The target is a cupin domain protein from Acetobacteraceae, and the binder is an antibody Fv.

Target sequence: MTRIATACRYALAGVPLLMLAACAQPVAAPPQPKVTEVFRGHETALGQPLRFPTHDGTIVVSIYEIPPGARLPVHRHPQQRLAYVLAGQLRVSTPGGQSWNYKPGDVVMEMLDHWHSGETLGTETVRLLVIDQTEGNSPNVELHP

Starting Fv: VH: QVQLQESGPGLVKPSETLSLTCTVSGFSVDHSSFHWVRQAPGKGLEWLGVILEEDFTNYNTPFTSRLTISVDTSKNQFSLKLSSVTAADTAVYYCARIYNNGFAHWGQGTLVTVSS VL: EIVLTQSPDFQSVTPKEKVTITCRASRSPIKFLHWYQQKPDQSPKLLIKHANKLVSGIPSRFSGSGSGTDFTLTINSLEAEDAATYYCQQSLAMPLTFGQGTKLEIK

Predicted starting complex, target first:
Amino acid sequence: MTRIATACRYALAGVPLLMLAACAQPVAAPPQPKVTEVFRGHETALGQPLRFPTHDGTIVVSIYEIPPGARLPVHRHPQQRLAYVLAGQLRVSTPGGQSWNYKPGDVVMEMLDHWHSGETLGTETVRLLVIDQTEGNSPNVELHP
Amino acid sequence: QVQLQESGPGLVKPSETLSLTCTVSGFSVDHSSFHWVRQAPGKGLEWLGVILEEDFTNYNTPFTSRLTISVDTSKNQFSLKLSSVTAADTAVYYCARIYNNGFAHWGQGTLVTVSS
Amino acid sequence: EIVLTQSPDFQSVTPKEKVTITCRASRSPIKFLHWYQQKPDQSPKLLIKHANKLVSGIPSRFSGSGSGTDFTLTINSLEAEDAATYYCQQSLAMPLTFGQGTKLEIK
């Protein structure tokens, strides 16, 4: 931000514009925090309103690793789950034929109460940071009966 | 209330197809998932595969080329076919259903012997 | 595939003893780890689900514990009817897998 200002100070005495560029010295910017918003929304992947715990709220954070060729059983979440894709390519699908593909850096805002499964695409293991927002000690997974 | 019952031939010749049926009562097969599990004599339990909602299947890796699981909604049954059997396929075969996140419902099991 | 390895494979036990069976997973099934009892010539019977939740109708002498990759089934005061083979099973990932089993015998 101040790089041009430094070069301009040395060249103010009527030097041609090309001399100003030649006098420019980059000044290293001070270290700054960088904030990147990776998700903002009010809906699940199916367009449902988000549901936050109203009592006995519990946060459970897990690392899922899903190797190539592996698939999660068909299941659903009674309470809000979200995940961040750390590595690999994830496909989430429903028995009705809908699917979503996710890549590293994506946020999976999981659907509520709907049957779905997940699988790894390609040859790289999927790694997910999974966050469950539960009420009480729920495992927040119901396998298809 | 829910009952599962395996049926089929108890003896199958090598290289032929093992075919079993699970009859379901107290519950409909057309919107549920059903599993096959087997146990060789003196050995542990081995999960074979699942069928979900008539068309969605997942088979354990060693069986992907030989195993077919299917549903007959008109008879409230689901079935297993395992082709090209050998003596290693001799086992008790169970049909099973997940309820409340565990295998809570099992058939009685049927022994299938592969012998020449 | 999540491989489950039980220990011991076999144990001869005396009634009233405390018995501990372990299950080690090659990758964490989180809490999706379940325990079954199988008596001779019977179908498996679900004892414990989600590592530590006792199933309705199962005697309170059975309990489960553990997290991460290490799980334990405990029988606090063994009864003769507990002679059976015990299996852990995971439901986090397909294929679903069982441990190799632990056989308990009396005397």

The site on the target spans the strand from Ile63 to Ile66, the following loop through Val74, loop residues Pro95 and Trp115, and the tail between Pro139 and Pro145. Numbering is sequential along each chain, not by an antibody scheme.

All structures and outcomes here come from computational predictions, not measurements. Each mutant is compared with the parent sequence, meaning the best design so far.

## Mutant 1

Problem: What happens on changing heavy-chain Leu52 to Gln in CDR-H2 and light-chain Phe32 to Tyr in CDR-L1?

Solution: The pair is predicted to weaken binding. Both substitutions add polarity, but neither the starting Fv nor the mutant is placed reliably on the target, so contacts cannot explain the result.

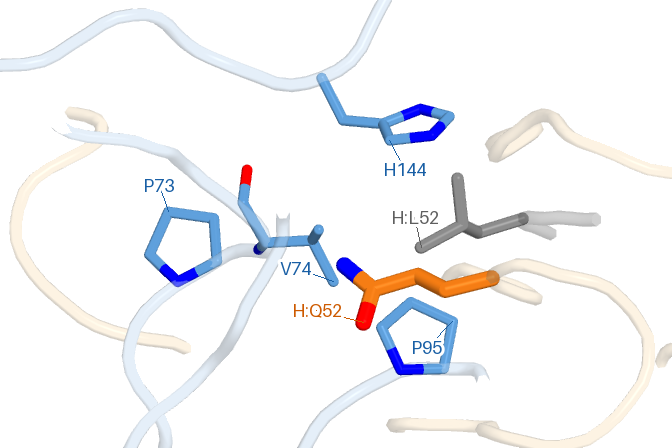
Heavy-chain Leu52 to Gln, with the old side chain gray, the new one orange, and target Pro73, Val74, Pro95 and His144 blue. Throughout, dashed lines are the polar contacts of just the one model drawn; a bond that most other predictions lack is treated as absent in the text.

## Mutant 2

Problem: What does changing heavy-chain Ile98 to Trp in CDR-H3 do?

Solution: The modelled interface deteriorates. Tryptophan is much bulkier, but with no dependable pose before or after, crowding is only a guess.

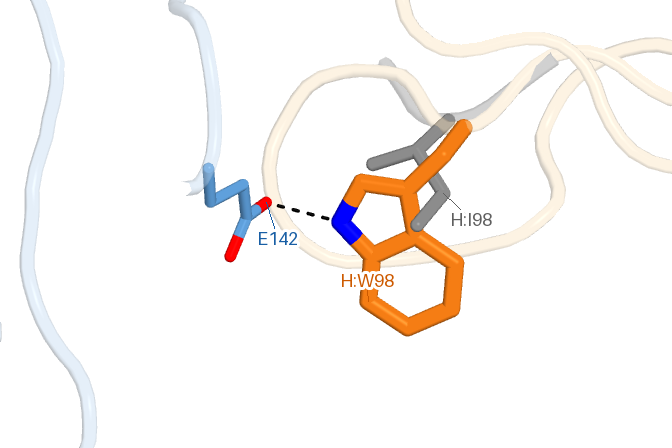
Heavy-chain Ile98 to Trp near target Glu142, with the parent overlaid on the mutant's pose.

## Mutant 3

Problem: How does light-chain Ile30 to Thr, in CDR-L1, fare?

Solution: Predicted binding weakens, and the starting Fv remains the parent sequence. Threonine keeps the branching but offers less nonpolar surface. Both poses are too uncertain to show whether that is the cause.

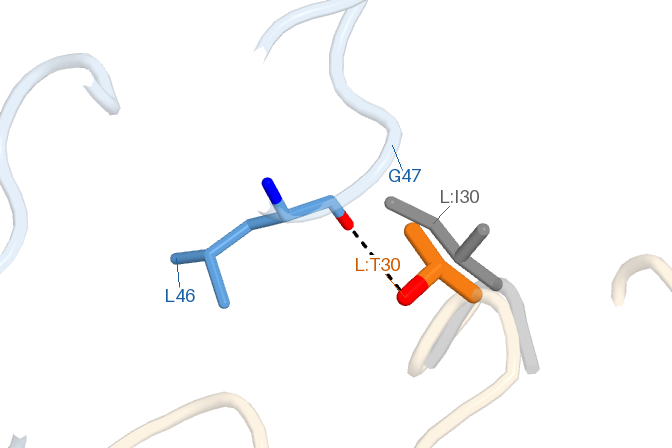
Light-chain Ile30 to Thr near target Leu46 and Gly47, with the parent overlaid on the mutant's pose.

## Mutant 4

Problem: What follows from changing light-chain Ala93 to Ile in CDR-L3?

Solution: The modelled interface improves, and the substitution joins the parent sequence. The Fv now adopts a well-defined pose, with the isoleucine grazing target Glu65 to Pro67 and Ala70 to Pro73. A larger nonpolar side chain may fill space where strand becomes loop, although the contact is light.

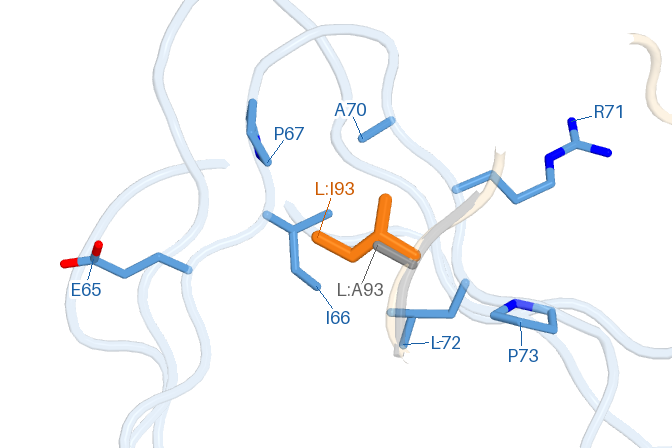
Light-chain Ala93 to Ile beside target Glu65 to Pro67 and Ala70 to Pro73.

## Mutant 5

Problem: What if heavy-chain Ser32 to Asn, in CDR-H1, is combined with heavy-chain Ile98 to Tyr?

Solution: The modelled interface deteriorates sharply. In the parent sequence, the serine only brushes target His144 and Pro145, while the isoleucine rests against target Leu143. The mutant has no reliable pose. Tyrosine may fit poorly against that leucine, but the two effects cannot be separated.

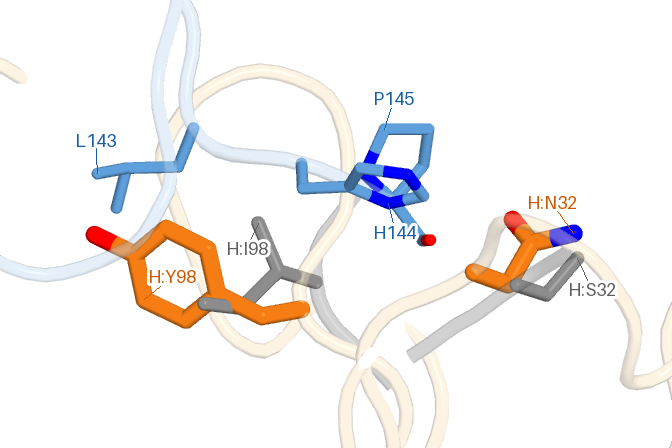
Heavy-chain Ser32 to Asn and Ile98 to Tyr, overlaid on the parent's pose, with target Leu143, His144 and Pro145.

## Mutant 6

Problem: How does heavy-chain Ile98 to Leu fare?

Solution: It is predicted to weaken binding greatly. The defined pose, including this position's contact with target Leu143, is lost. Since leucine matches isoleucine in size and hydrophobicity, the position of the branch probably matters, either for packing or for loop shape.

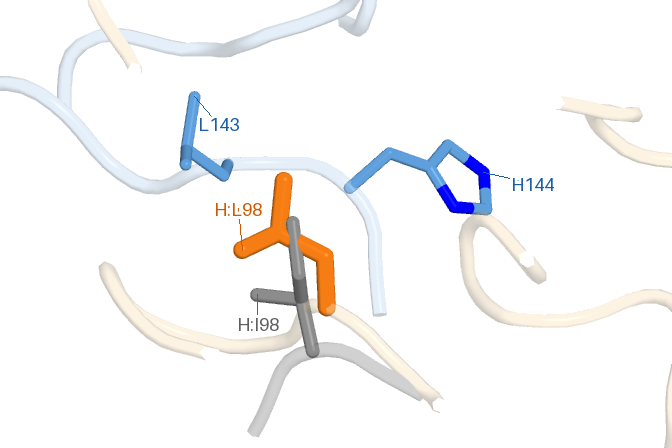
Heavy-chain Ile98 to Leu, overlaid on the parent's pose, with target Leu143 and His144.

## Mutant 7

Problem: What is the effect of heavy-chain Asn101 to Asp in CDR-H3?

Solution: The modelled interface deteriorates severely. Asparagine hydrogen-bonds to the backbone of target Val141 and Leu143 and lies against target Glu142, whereas the mutant cannot be placed with confidence. Aspartate lacks the amide's hydrogen-bond donor and brings negative charge near that glutamate. Either could contribute.

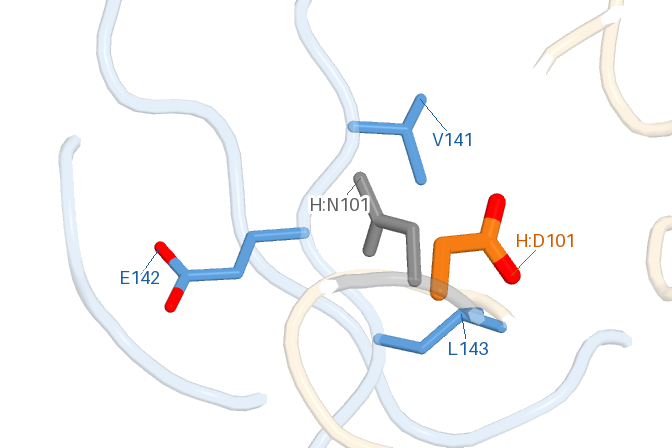
Heavy-chain Asn101 to Asp, overlaid on the parent's pose, with target Val141, Glu142 and Leu143.

## Mutant 8

Problem: What comes of changing heavy-chain Arg97 to Tyr at the base of CDR-H3?

Solution: Predicted binding weakens greatly. The arginine packs against target Pro145, and with tyrosine the whole pose becomes uncertain. A rigid ring may be unable to replace a long, flexible, charged side chain in meeting the tail or supporting CDR-H3.

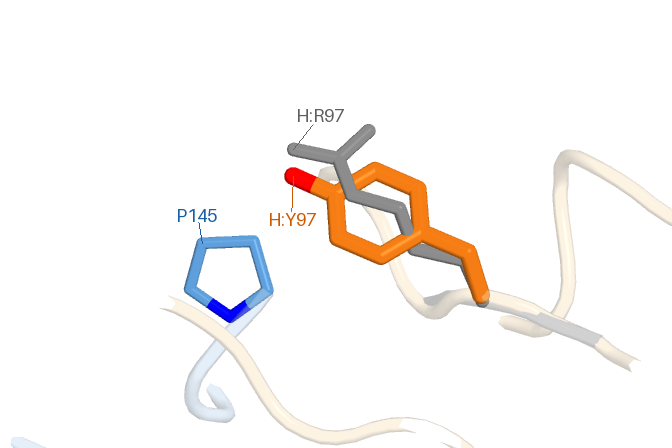
Heavy-chain Arg97 to Tyr, overlaid on the parent's pose, with target Pro145.

## Mutant 9

Problem: What does changing light-chain Leu92 to Phe in CDR-L3 do?

Solution: It is predicted to strengthen binding and is carried forward alongside light-chain Ile93. Leucine packs against target Tyr64. Phenylalanine keeps that contact and also reaches target Leu72, so its broad ring seems suited to spanning this aromatic and aliphatic patch.

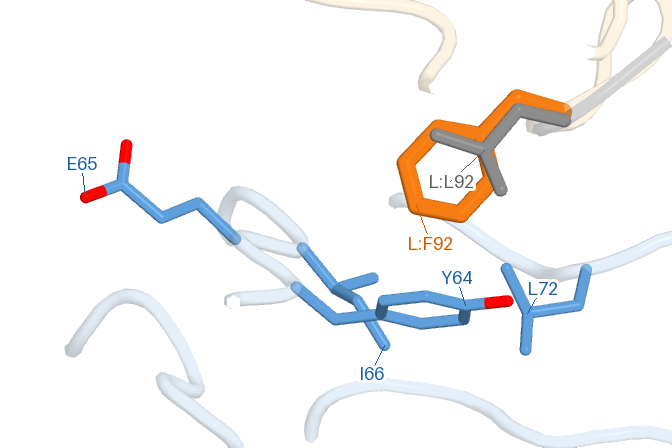
Light-chain Leu92 to Phe with target Tyr64, Glu65, Ile66 and Leu72.

## Mutant 10

Problem: What happens when heavy-chain Asn101 to Asp accompanies light-chain Ile93 to Ser?

Solution: The modelled interface deteriorates sharply. In the parent sequence, the asparagine bonds to the backbone of target Val141 and Leu143, and the isoleucine now sits against target Pro67. No dependable pose remains in the mutant. Losing a hydrogen-bond donor and losing nonpolar bulk could each play a part.

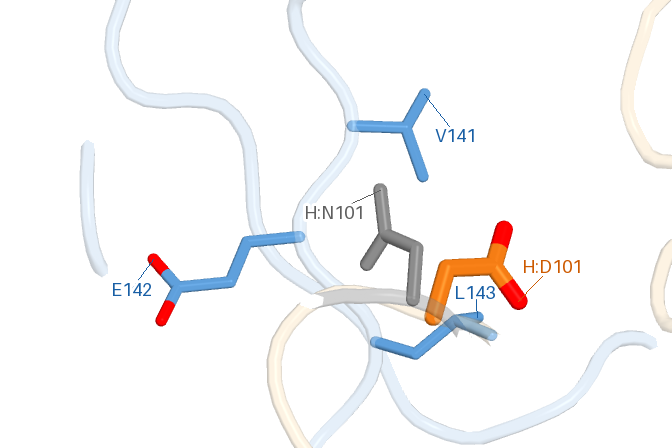
Heavy-chain Asn101 to Asp, overlaid on the parent's pose, beside target Val141 to Leu143.

## Mutant 11

Problem: How does heavy-chain Asn101 to Val fare?

Solution: It is predicted to weaken binding greatly. Valine's side chain cannot make asparagine's hydrogen bonds to target Val141 and Leu143, and the pose becomes unreliable. Because valine is neutral, charge repulsion alone is unlikely to explain this position's sensitivity.

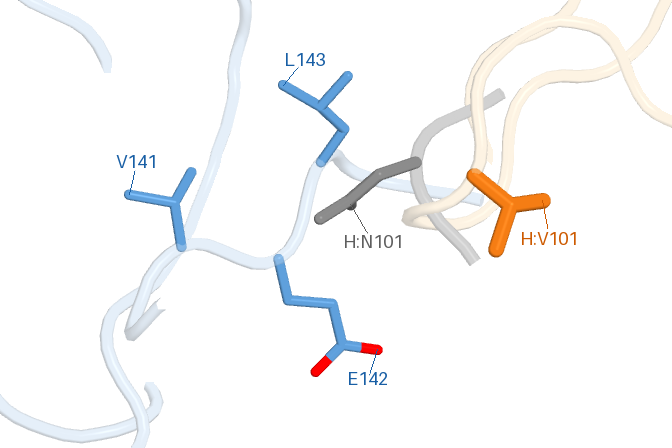
Heavy-chain Asn101 to Val, overlaid on the parent's pose, with target Val141, Glu142 and Leu143.

## Mutant 12

Problem: What if heavy-chain Asn58 to Glu, in CDR-H2, is paired with heavy-chain Asn101 to Asp?

Solution: Predicted binding is essentially unchanged, and the parent sequence stays. Where heavy-chain Asn58 only skims target Arg71, glutamate forms a salt bridge. Heavy-chain Asp101 keeps the backbone bond to target Leu143 but loses that to Val141. Elsewhere, heavy-chain Glu53 gains a hydrogen bond to target His144, and heavy-chain Arg97 stops packing against target Pro145. The gains plausibly offset the aspartate's cost.

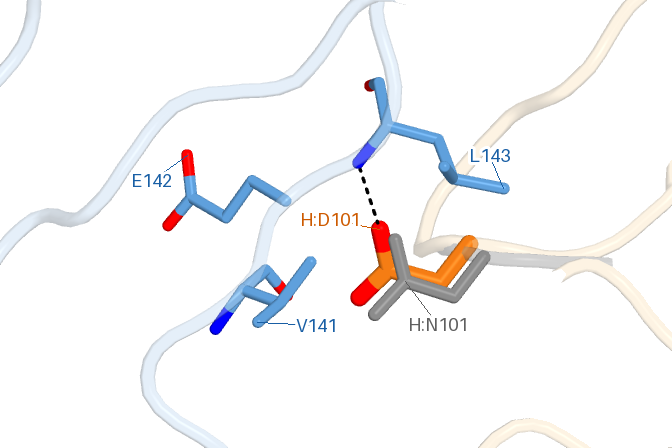
Heavy-chain Asn101 to Asp with target Val141, Glu142 and Leu143.

## Mutant 13

Problem: What results from heavy-chain Asn58 to Asp together with light-chain Ser91 to Thr in CDR-L3?

Solution: The modelled interface improves, and both substitutions enter the parent sequence. Aspartate turns a glancing contact with target Arg71 into a salt bridge. Serine only grazes target Pro73 and Leu143, whereas threonine, with its extra methyl group, packs against Leu143.

Target His144 also gains packing from heavy-chain Ser33 and a hydrogen bond from heavy-chain Glu53, while light-chain Arg27 loses its salt bridge to target Glu65. Both substitutions look chemically suitable, but neither can be credited alone.

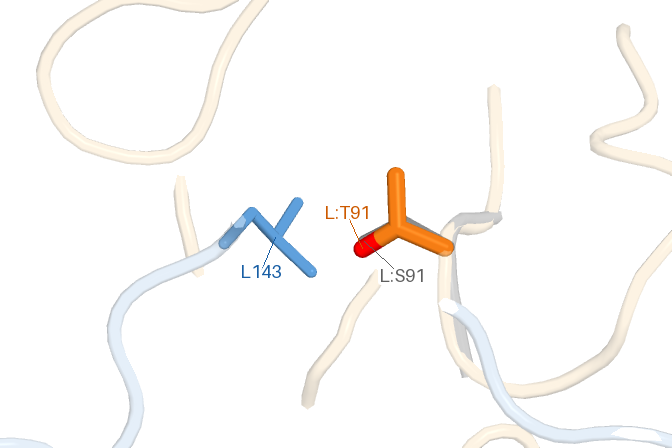
Light-chain Ser91 to Thr with target Leu143.

## Mutant 14

Problem: How do heavy-chain Leu52 to Pro and heavy-chain Asn101 to Glu fare together?

Solution: They are predicted to weaken binding. Leucine contacts target Val74, Pro95 and His144, while the compact proline retains only Val74. Glutamate lies against target Glu142 and keeps the backbone bond to Leu143, but not to Val141. These losses apparently outweigh a new hydrogen bond from heavy-chain Ser33 to target His144 and new packing of heavy-chain Phe56 against target Ser93 and Thr94.

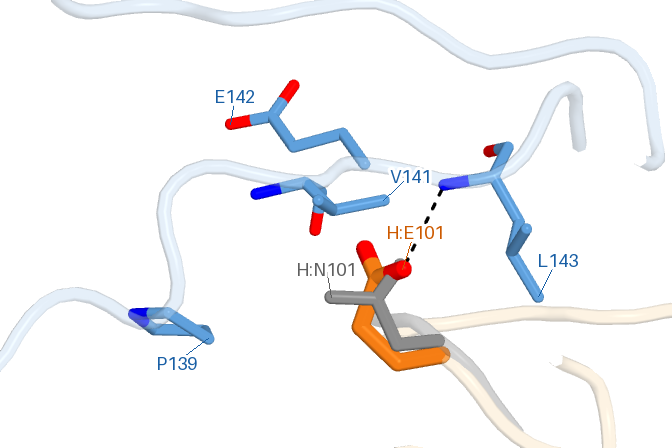
Heavy-chain Asn101 to Glu with target Pro139, Val141, Glu142 and Leu143.

## Mutant 15

Problem: What is the effect of heavy-chain Glu53 to Asp, in CDR-H2, with heavy-chain Asn101 to Asp?

Solution: The modelled interface deteriorates, so neither is kept. Glutamate packs against target Pro95 and hydrogen-bonds to His144. Its shorter replacement makes no consistent contact, probably for lack of reach. Heavy-chain Asp101 again bonds to the backbone of target Leu143 but not Val141, and heavy-chain Ser33 loses its packing against target His144. Each substitution's share is unresolved.

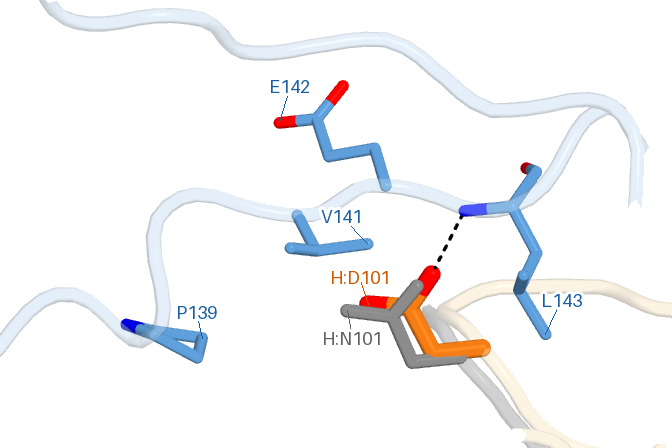
Heavy-chain Asn101 to Asp with target Pro139, Val141, Glu142 and Leu143.

## What the predictions favor

Mutant 13 is the best design overall, with a modelled interface greatly improved over the start. It carries heavy-chain Asn58 to Asp and light-chain Ser91 to Thr, Leu92 to Phe and Ala93 to Ile.

Final Fv: VH: QVQLQESGPGLVKPSETLSLTCTVSGFSVDHSSFHWVRQAPGKGLEWLGVILEEDFTDYNTPFTSRLTISVDTSKNQFSLKLSSVTAADTAVYYCARIYNNGFAHWGQGTLVTVSS VL: EIVLTQSPDFQSVTPKEKVTITCRASRSPIKFLHWYQQKPDQSPKLLIKHANKLVSGIPSRFSGSGSGTDFTLTINSLEAEDAATYYCQQTFIMPLTFGQGTKLEIK

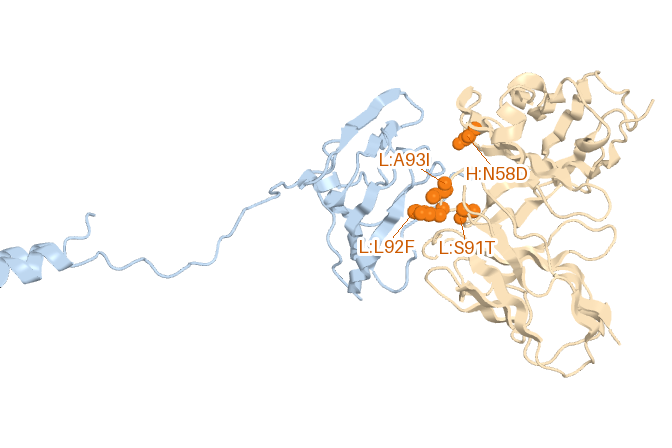
The final complex, with the target pale blue, the binder pale orange, and side chains that differ from the start as orange spheres.

Along the target's tail, the predictions favor an amide at heavy-chain position 101 to bond with the backbone of Val141 and Leu143. They also favor beta-branched side chains against target Leu143: heavy-chain Ile98 and, less certainly, light-chain Thr91. Heavy-chain Ser33 bonds to the tail's end, while light-chain Phe32 and His50 cover target Val141 and Pro139, respectively.

At the strand and its loop, they favor nonpolar bulk, with light-chain Ile30 and Phe92 against target Tyr64, and light-chain Ile93 against target Pro67 and Ala70. Target Arg71 pairs its backbone with light-chain Met94 and appears to suit an acidic partner at heavy-chain position 58. Around target Pro95 and His144, the preferred design keeps the hydrophobic surface of heavy-chain Leu52 and the reach of heavy-chain Glu53.

The predictions argue against replacing heavy-chain Asn101 with an acid or valine, heavy-chain Ile98 with an aromatic residue or even leucine, and heavy-chain Arg97 with tyrosine. More tentatively, since those substitutions come in pairs, they discourage shrinking heavy-chain Leu52, heavy-chain Glu53 or light-chain Ile93.